# Tuning a nanobody against a Coriobacteriaceae VOC domain protein

A phenylalanine on a β-strand is the landmark of this site on a VOC domain-containing protein from Coriobacteriaceae. Around it lie prolines and aliphatic side chains, with an acidic stretch next door. All structures here, and the direction of every binding change, come from computation and have not been checked experimentally.

Target: MQLSYAHTGIPITHQLGGMRYAPPMKLWISDPTISPDGIEYLYFEEGSPAPSMMKTHTHVALSTDDLDEAAAWCDEVVLGPFEDEPLPGMKQDVLFARKDDLLIEFCCSQ

Starting nanobody: QVQLVESGGGLVQAGGSLRLSCAASGSKVRYLIMGWYRQAPGKQRELVAAINTDGDINYADSVKGRFTLSRDNAKNTVYLQMNSLKPEDTAVYYCNVRALPDYWGQGTQVTVSS

Predicted structure:
């Protein structure tokens, strides 16, 4: 299993300018590739169906070549796997999992 | 990679019952946010019922008390039990996984005759 750092995500309590909205999760998300700090900020609206750990914990996002091995390395799956397309034509499988008190997002291209 | 297979739609008389099934593969339903939406001709697709990973269930007001959503983790399937059906429940019903973007099944027709 190969792992490489992608970004850190931090849940916050208010919208920032320039966030995109993800209606299924009632979630506003900033783009870590264009922010000066490289951080993905997440604002979950009241009533968001997202798991509570995603709303309360900073997450580390790691790229992996093996999602199943990544999940097995963790203590518990929190959400997923599910398909994500952060840029047009760039599909990835995504999995949120917990290892001890750490929330990890795993991304696997293709 | 989550795949959804819907079943259980059909024609039923008013006051009758149907049970819709959505079998998932590629991920466990326990770790997904799943539910049912419906779309009648000329109307927008609307939420019917959804269950989150914690087991909390949300119903549209128009179906509360008549429809019951359940999840069977062993069969990796989500069910919608529809009782006391009315002609206004006639629609294509879609199984859904909330993701970024959403996954949708192909849909199953429910027709309620008077």
């Amino acid at each position: 299993m190969q792992l490489s750092y992608a970004h850190t995500g931090i849940p916050i309590t208010h919208q920032l300018g320039g966030m995109r909205y993800a209606p299924p999760m009632k979630l506003w998300i900033s783009d870590p590739t264009i922010s000066p700090d490289g951080i993905e900020y997440l604002y979950f609206e009241e009533g968001s169906p997202a798991p509570s750990m995603m709303k309360t914990h900073t997450h580390v996002a790691l790229s992996t070549d093996d999602l199943d091995e990544a999940a097995a390395w963790c203590d518990e799956v929190v959400l997923g796997p599910f398909e994500d397309e952060p840029l047009p034509g760039m599909k990835q499988d995504v999995l949120f999992a917990r290892k001890d008190d750490l929330l990890i997002e795993f991304c696997c291209s293709q | 990679q989550v795949q959804l297979v819907e079943s259980g739609g059909g024609l039923v008389q008013a006051g009758g019952s149907l049970r819709l099934s959505c079998a998932a593969s590629g991920s466990k339903v326990r770790y997904l946010i799943m539910g049912w939406y419906r779309q009648a001709p000329g109307k927008q697709r609307e939420l019917v019922a959804a269950i989150n990973t914690d087991g909390d269930i949300n119903y549209a007001d128009s179906v509360k008390g008549r429809f019951t959503l359940s999840r069977d983790n062993a069969k990796n399937t989500v069910y919608l039990q529809m009782n006391s059906l009315k002609p206004e429940d006639t629609a294509v019903y879609y199984c859904n996984v909330r993701a970024l973007p959403d996954y949708w099944g192909q849909g199953t027709q429910v027709t309620v005759s008077s």

Numbering is sequential along each chain, not an antibody scheme. At the start, Ala99 and Tyr103 in the binder's CDR3 rest against that phenylalanine, target Phe82, while binder Arg98, Leu100 and Asp102 cover the region around target Pro24 and Met25. CDR1 lies along target Val77 to Pro81.

## Y31F

Y31F lowers predicted affinity. In CDR1, Tyr31 contacts target Val77 and makes a backbone hydrogen bond with Gly80. Phenylalanine lacks only the hydroxyl and could keep both, so these contacts don't explain the loss, and the variant has no reliable pose.

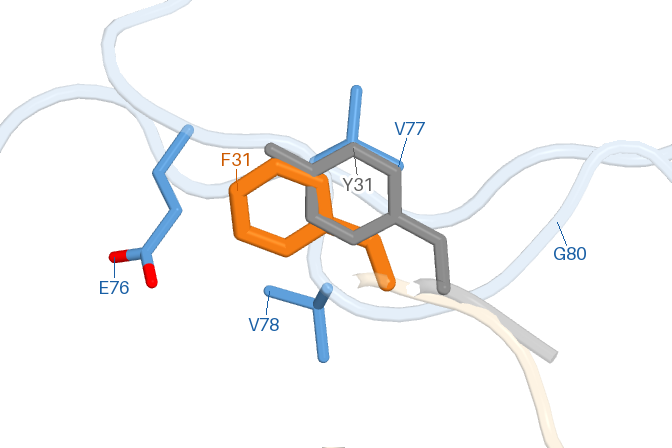
Y31F, with the old side chain in gray, the new one in orange, and target Glu76, Val77, Val78 and Gly80 in blue. Dashes in these pictures mark polar contacts in a single prediction; the discussion ignores those that don't recur across predictions.

## I33D, A99H and D102K

Combining I33D, A99H and D102K gives a poorer predicted binder. Binder Ile33 sits among target Met25, Pro49 and Leu79, while Ala99 meets Phe82 and Asp102 meets Pro24. The new geometry is uncertain, but burying aspartate in a nonpolar patch is one plausible cost.

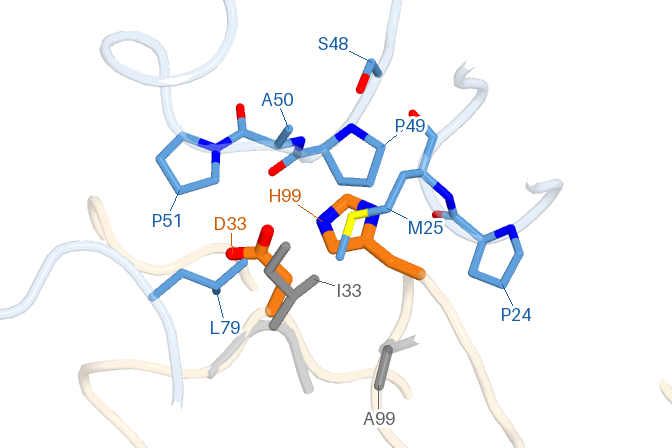
A99H and I33D, overlaid on the earlier pose, near target Met25, Pro49 and Leu79.

## I33M

I33M is predicted to bind more weakly. Methionine is still hydrophobic, so target Met25, Pro49 and Leu79 may prefer isoleucine's compact, branched shape. Without a dependable pose, that remains an inference.

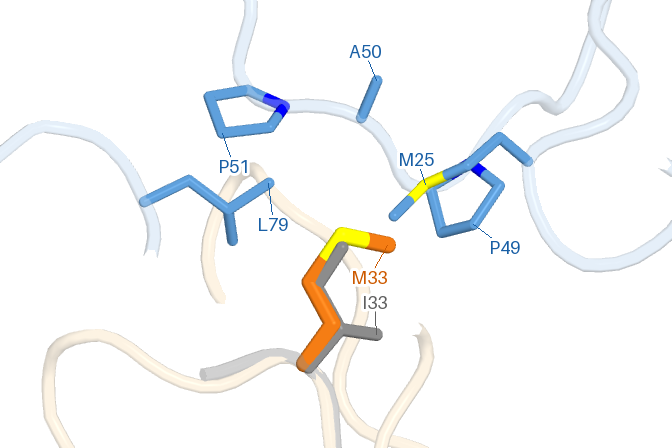
I33M, overlaid on the earlier pose, beside target Met25, Pro49 and Leu79.

## S27I, L100K and Y103F

S27I, L100K and Y103F together bring a predicted loss. Binder Ser27 and Tyr103 hydrogen-bond to the target backbone at Gly80 and Glu83, and binder Leu100 leans on Ala22 and Met25. The mutations remove hydroxyls and put charge at a greasy contact. Either could matter, and the variant cannot be placed reliably.

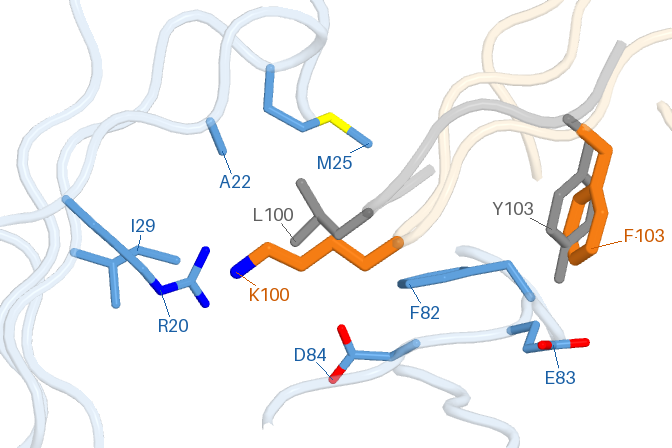
L100K and Y103F, superposed on the earlier pose, with target Ala22, Met25, Phe82 and Glu83.

## Y31P, I33P and Y103F

Y31P, I33P and Y103F are predicted to destabilize the complex. No clear pose emerges. Proline restricts the backbone and lacks an amide hydrogen, so it may disturb CDR1's pairing with target Gly80, while binder position 103 loses its hydroxyl near target Glu83.

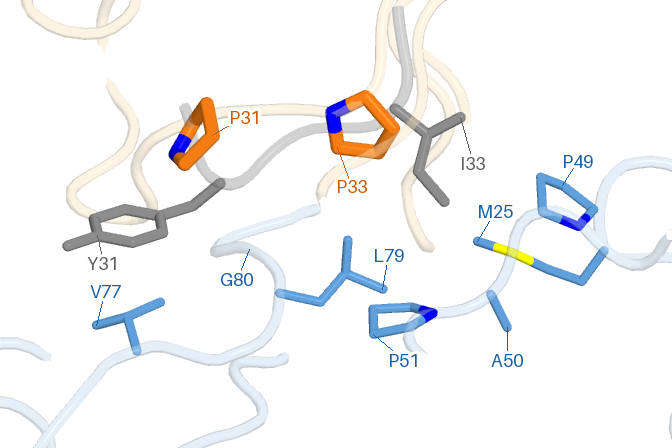
I33P and Y31P, laid onto the earlier pose, with target Met25, Val77 and Gly80.

## L100M

L100M leaves predicted affinity about the same and is not kept. Methionine could plausibly replace leucine against target Ala22 and Met25, though its placement is uncertain.

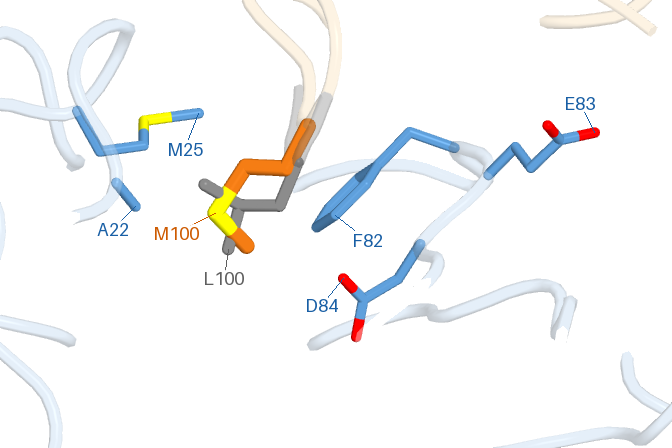
L100M near target Ala22, Met25 and Phe82.

## T53L

T53L is a poorer predicted binder. Thr53, in CDR2, only grazes target Pro51, Val78 and Leu79. Leucine gives no trustworthy pose, and such light contacts leave the loss unexplained.

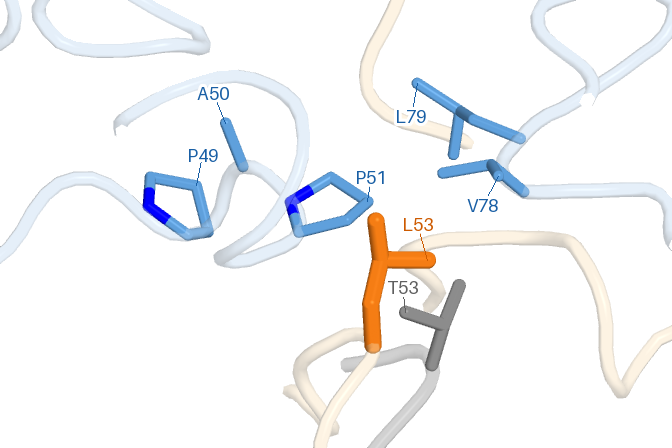
T53L, overlaid on the earlier pose, by target Pro51, Val78 and Leu79.

## D102G

D102G makes no clear difference to predicted binding. Glycine gives up most of the contact with target Pro24, but binder Arg98, Leu100 and Pro101 pick up target Pro49, Ile29 and Glu83, respectively, which may compensate. The binder keeps Asp102.

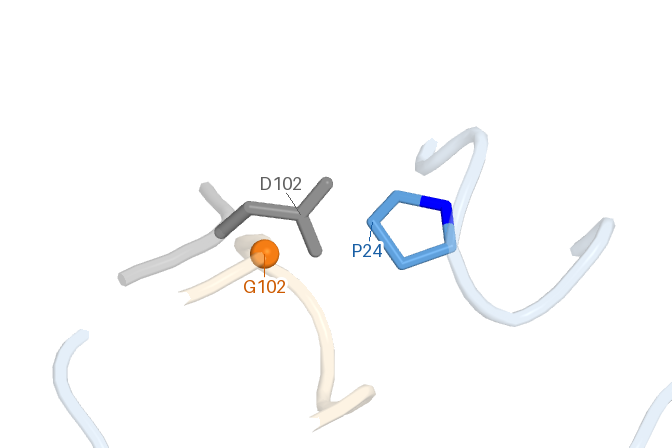
D102G next to target Pro24.

## N52F, A99E and L100M

With N52F, A99E and L100M, predicted affinity is lower. Binder Asn52 only brushes target Pro49, while Ala99 meets target Phe82, beside acidic Glu83 and Asp84. Since L100M alone is neutral, the added bulk or negative charge is the likelier cause, although the pose is unresolved.

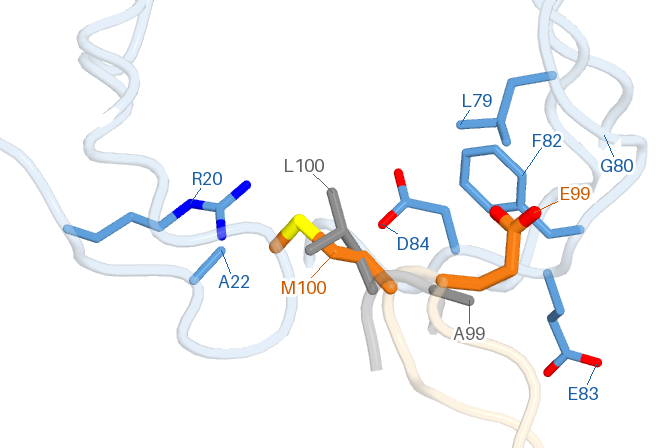
L100M and A99E, superposed on the earlier pose, near target Phe82, Glu83 and Asp84.

## G26P, Y31T and L100V

G26P, Y31T and L100V produce a predicted loss. Proline stiffens CDR1 near target Pro81, and the shorter side chains may no longer reach target Val77, Ala22 and Met25. No firm pose distinguishes these possibilities.

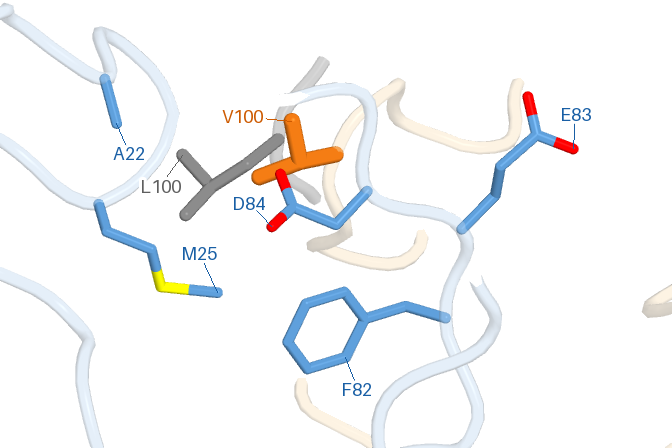
L100V with target Ala22, Met25 and Phe82.

## Y103L

Y103L is predicted to bind far more tightly and replaces the starting sequence as the best design so far. Binder Tyr103 lies against target Phe82 and Glu83 and hydrogen-bonds to the latter's backbone, whereas leucine makes no lasting target contact.

Elsewhere, binder Gln1 gains target Gln110, and binder Leu100 trades target Ala22 for Pro24. Removing the ring may let CDR3 settle more favorably, a reminder that a residue with visible contacts can still be worth replacing.

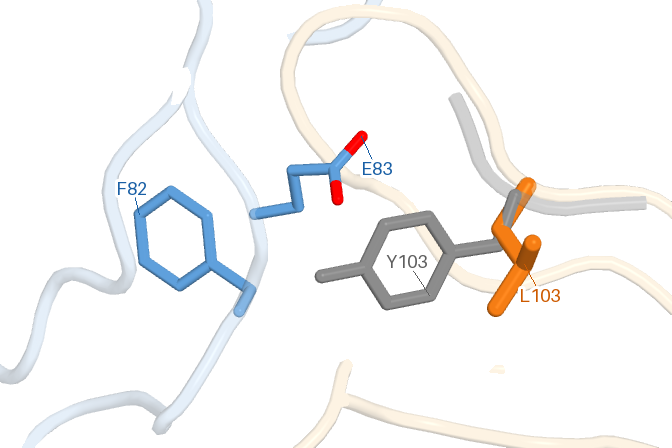
Y103L beside target Phe82 and Glu83.

## Y31M, I33F and R98W

Adding Y31M, I33F and R98W causes a large predicted loss. The original residues touch target Val77, the Met25 patch and Pro24, respectively. Bigger rings at binder positions 33 and 98 may crowd the interface, but the variant's placement is unreliable.

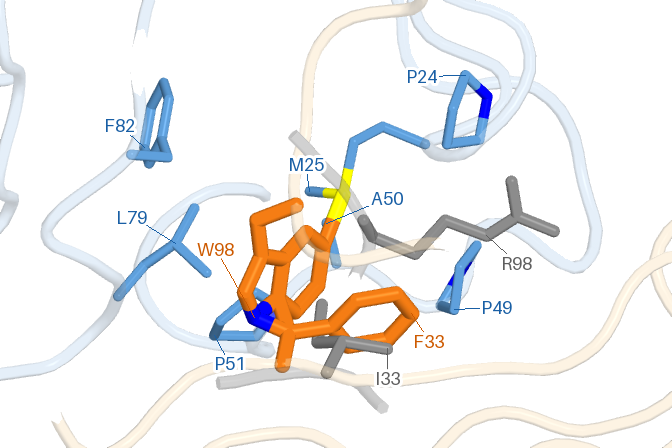
R98W and I33F among target Pro24, Met25, Pro49 and Leu79.

## I33F, P101R and D102E

The variant with I33F, P101R and D102E is a much poorer predicted binder. Binder Pro101 and Asp102 lie by target Pro24, and the new contacts cannot be assigned. I33F recurs from the previous variant, making crowding near target Met25 a suspect, though it is never tested alone.

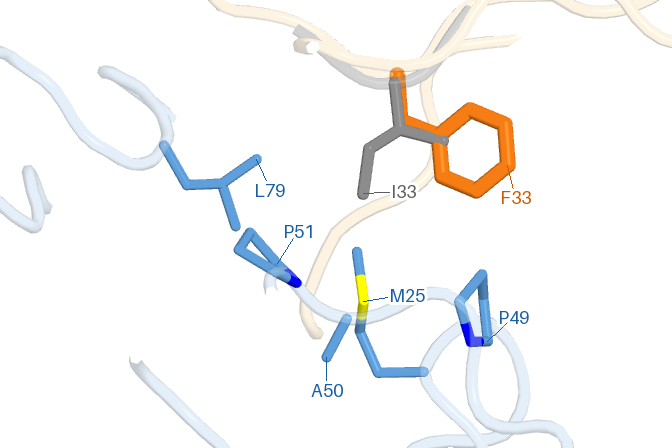
I33F facing target Met25, Pro49 and Leu79.

## S27R, P101I and D102L

Predicted affinity is far lower with S27R, P101I and D102L. Binder Arg27 keeps serine's hydrogen bond, which now goes to the target Pro81 backbone, and adds a salt bridge to target Asp93. Binder Arg30 also pairs with target Glu76, and both new CDR3 residues stay near Pro24.

However, binder Leu100 loses target Pro24 and a backbone hydrogen bond with Glu83, and binder Gln1 leaves Gln110. The salt bridges apparently cannot pay for a less well seated CDR3.

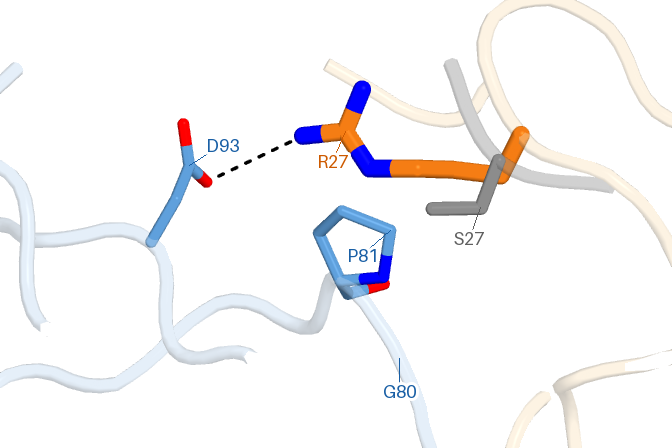
S27R with target Gly80, Pro81 and Asp93.

## Y31H

Y31H gives a predicted gain and joins Y103L in the best design so far. Histidine retains both the contact with target Val77 and the backbone bond to Gly80, so the contacts don't explain the improvement. Given the Y31F result, a ring with a polar group may suit this spot.

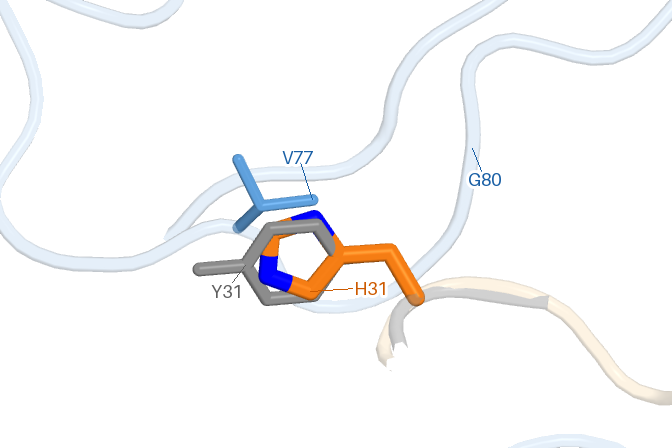
Y31H against target Val77 and Gly80.

## L100F

L100F is predicted to destabilize the complex greatly. By now, binder Leu100 touches target Pro24, Phe82 and Asp84 and forms backbone hydrogen bonds with Glu83 and Glu85. Phenylalanine instead meets target Ala22, Met25, Leu27 and Phe82, and those bonds disappear. In this loop sequence, fitting the ring seems to cost more than it returns.

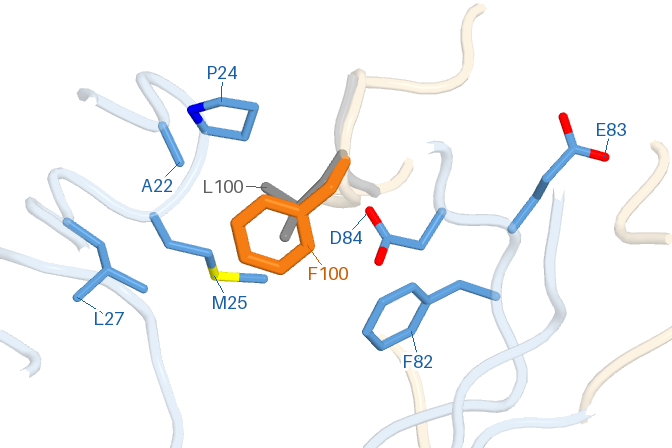
L100F amid target Ala22, Met25, Leu27 and Phe82.

## S27I

S27I is predicted to bind much more weakly. Binder Ser27 hydrogen-bonds to the backbone of target Pro81, which an isoleucine side chain cannot do. Lost polarity or extra bulk could be responsible, as no convincing pose settles it.

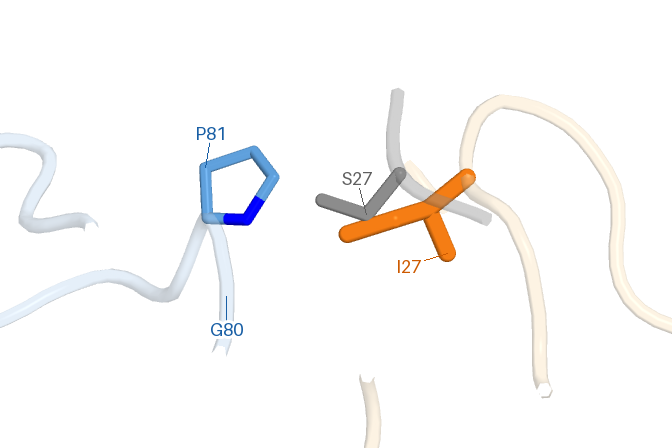
S27I beside target Gly80 and Pro81.

## R98K, L100F and P101R

R98K, L100F and P101R together make a better predicted binder, and all are kept. Binder Lys98 preserves the contact with target Pro24. Binder Phe100 again lacks leucine's backbone bonds, but now nestles against target Leu27, Phe82, Asp84 and Phe96. Where binder Pro101 only skims the surface, arginine forms a salt bridge with target Glu85.

L100F alone is a large predicted loss, so its effect depends on its neighbors. Replacing proline may free the loop to seat the ring while the salt bridge anchors it, but the roles of R98K and P101R are not separated.

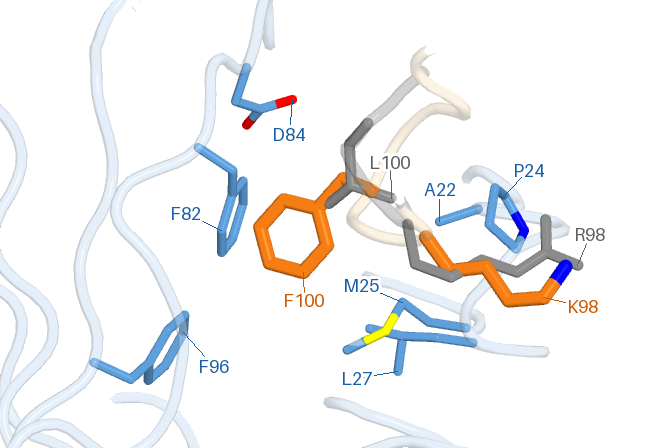
L100F and R98K with target Pro24, Leu27, Phe82, Asp84 and Phe96.

## The design with Y31H, R98K, L100F, P101R and Y103L

This is the best design overall, with a confidently modelled interface and far higher predicted affinity than the start.

Final nanobody: QVQLVESGGGLVQAGGSLRLSCAASGSKVRHLIMGWYRQAPGKQRELVAAINTDGDINYADSVKGRFTLSRDNAKNTVYLQMNSLKPEDTAVYYCNVKAFRDLWGQGTQVTVSS

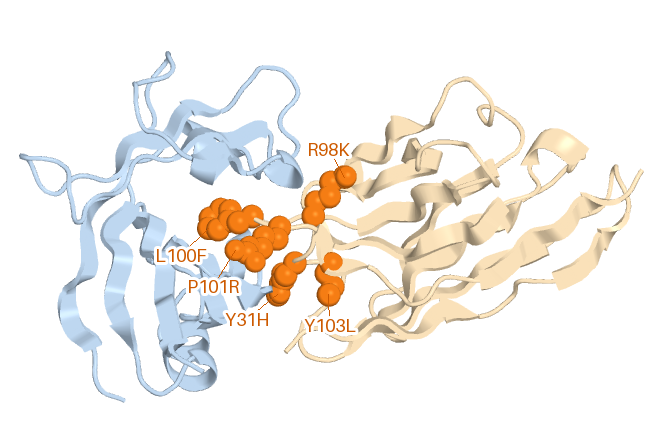
The whole final complex, with the target pale blue, the binder pale orange and the mutated side chains as orange spheres.

## What this target wants

In CDR1, the predictions favor small, polar Ser27 at the backbone of target Pro81, a polar ring at position 31 beside target Val77 and Gly80, and branched Ile33 against target Met25, Pro49 and Leu79.

In CDR3, they favor small Ala99 on target Phe82, with Lys98 and Asp102 against target Pro24, although glycine is tolerated at 102. Binder position 100 suits a hydrophobic side chain, with phenylalanine favored only alongside Lys98 and Arg101, the latter pairing with target Glu85. At binder position 103, leucine is strongly preferred to tyrosine despite making no steady contact.

The predictions argue against replacing binder Ile33, enlarging Ser27, or adding salt bridges at the expense of CDR3's fit. They also favor judging neighboring CDR3 mutations together, since one that loses alone can be part of a gain.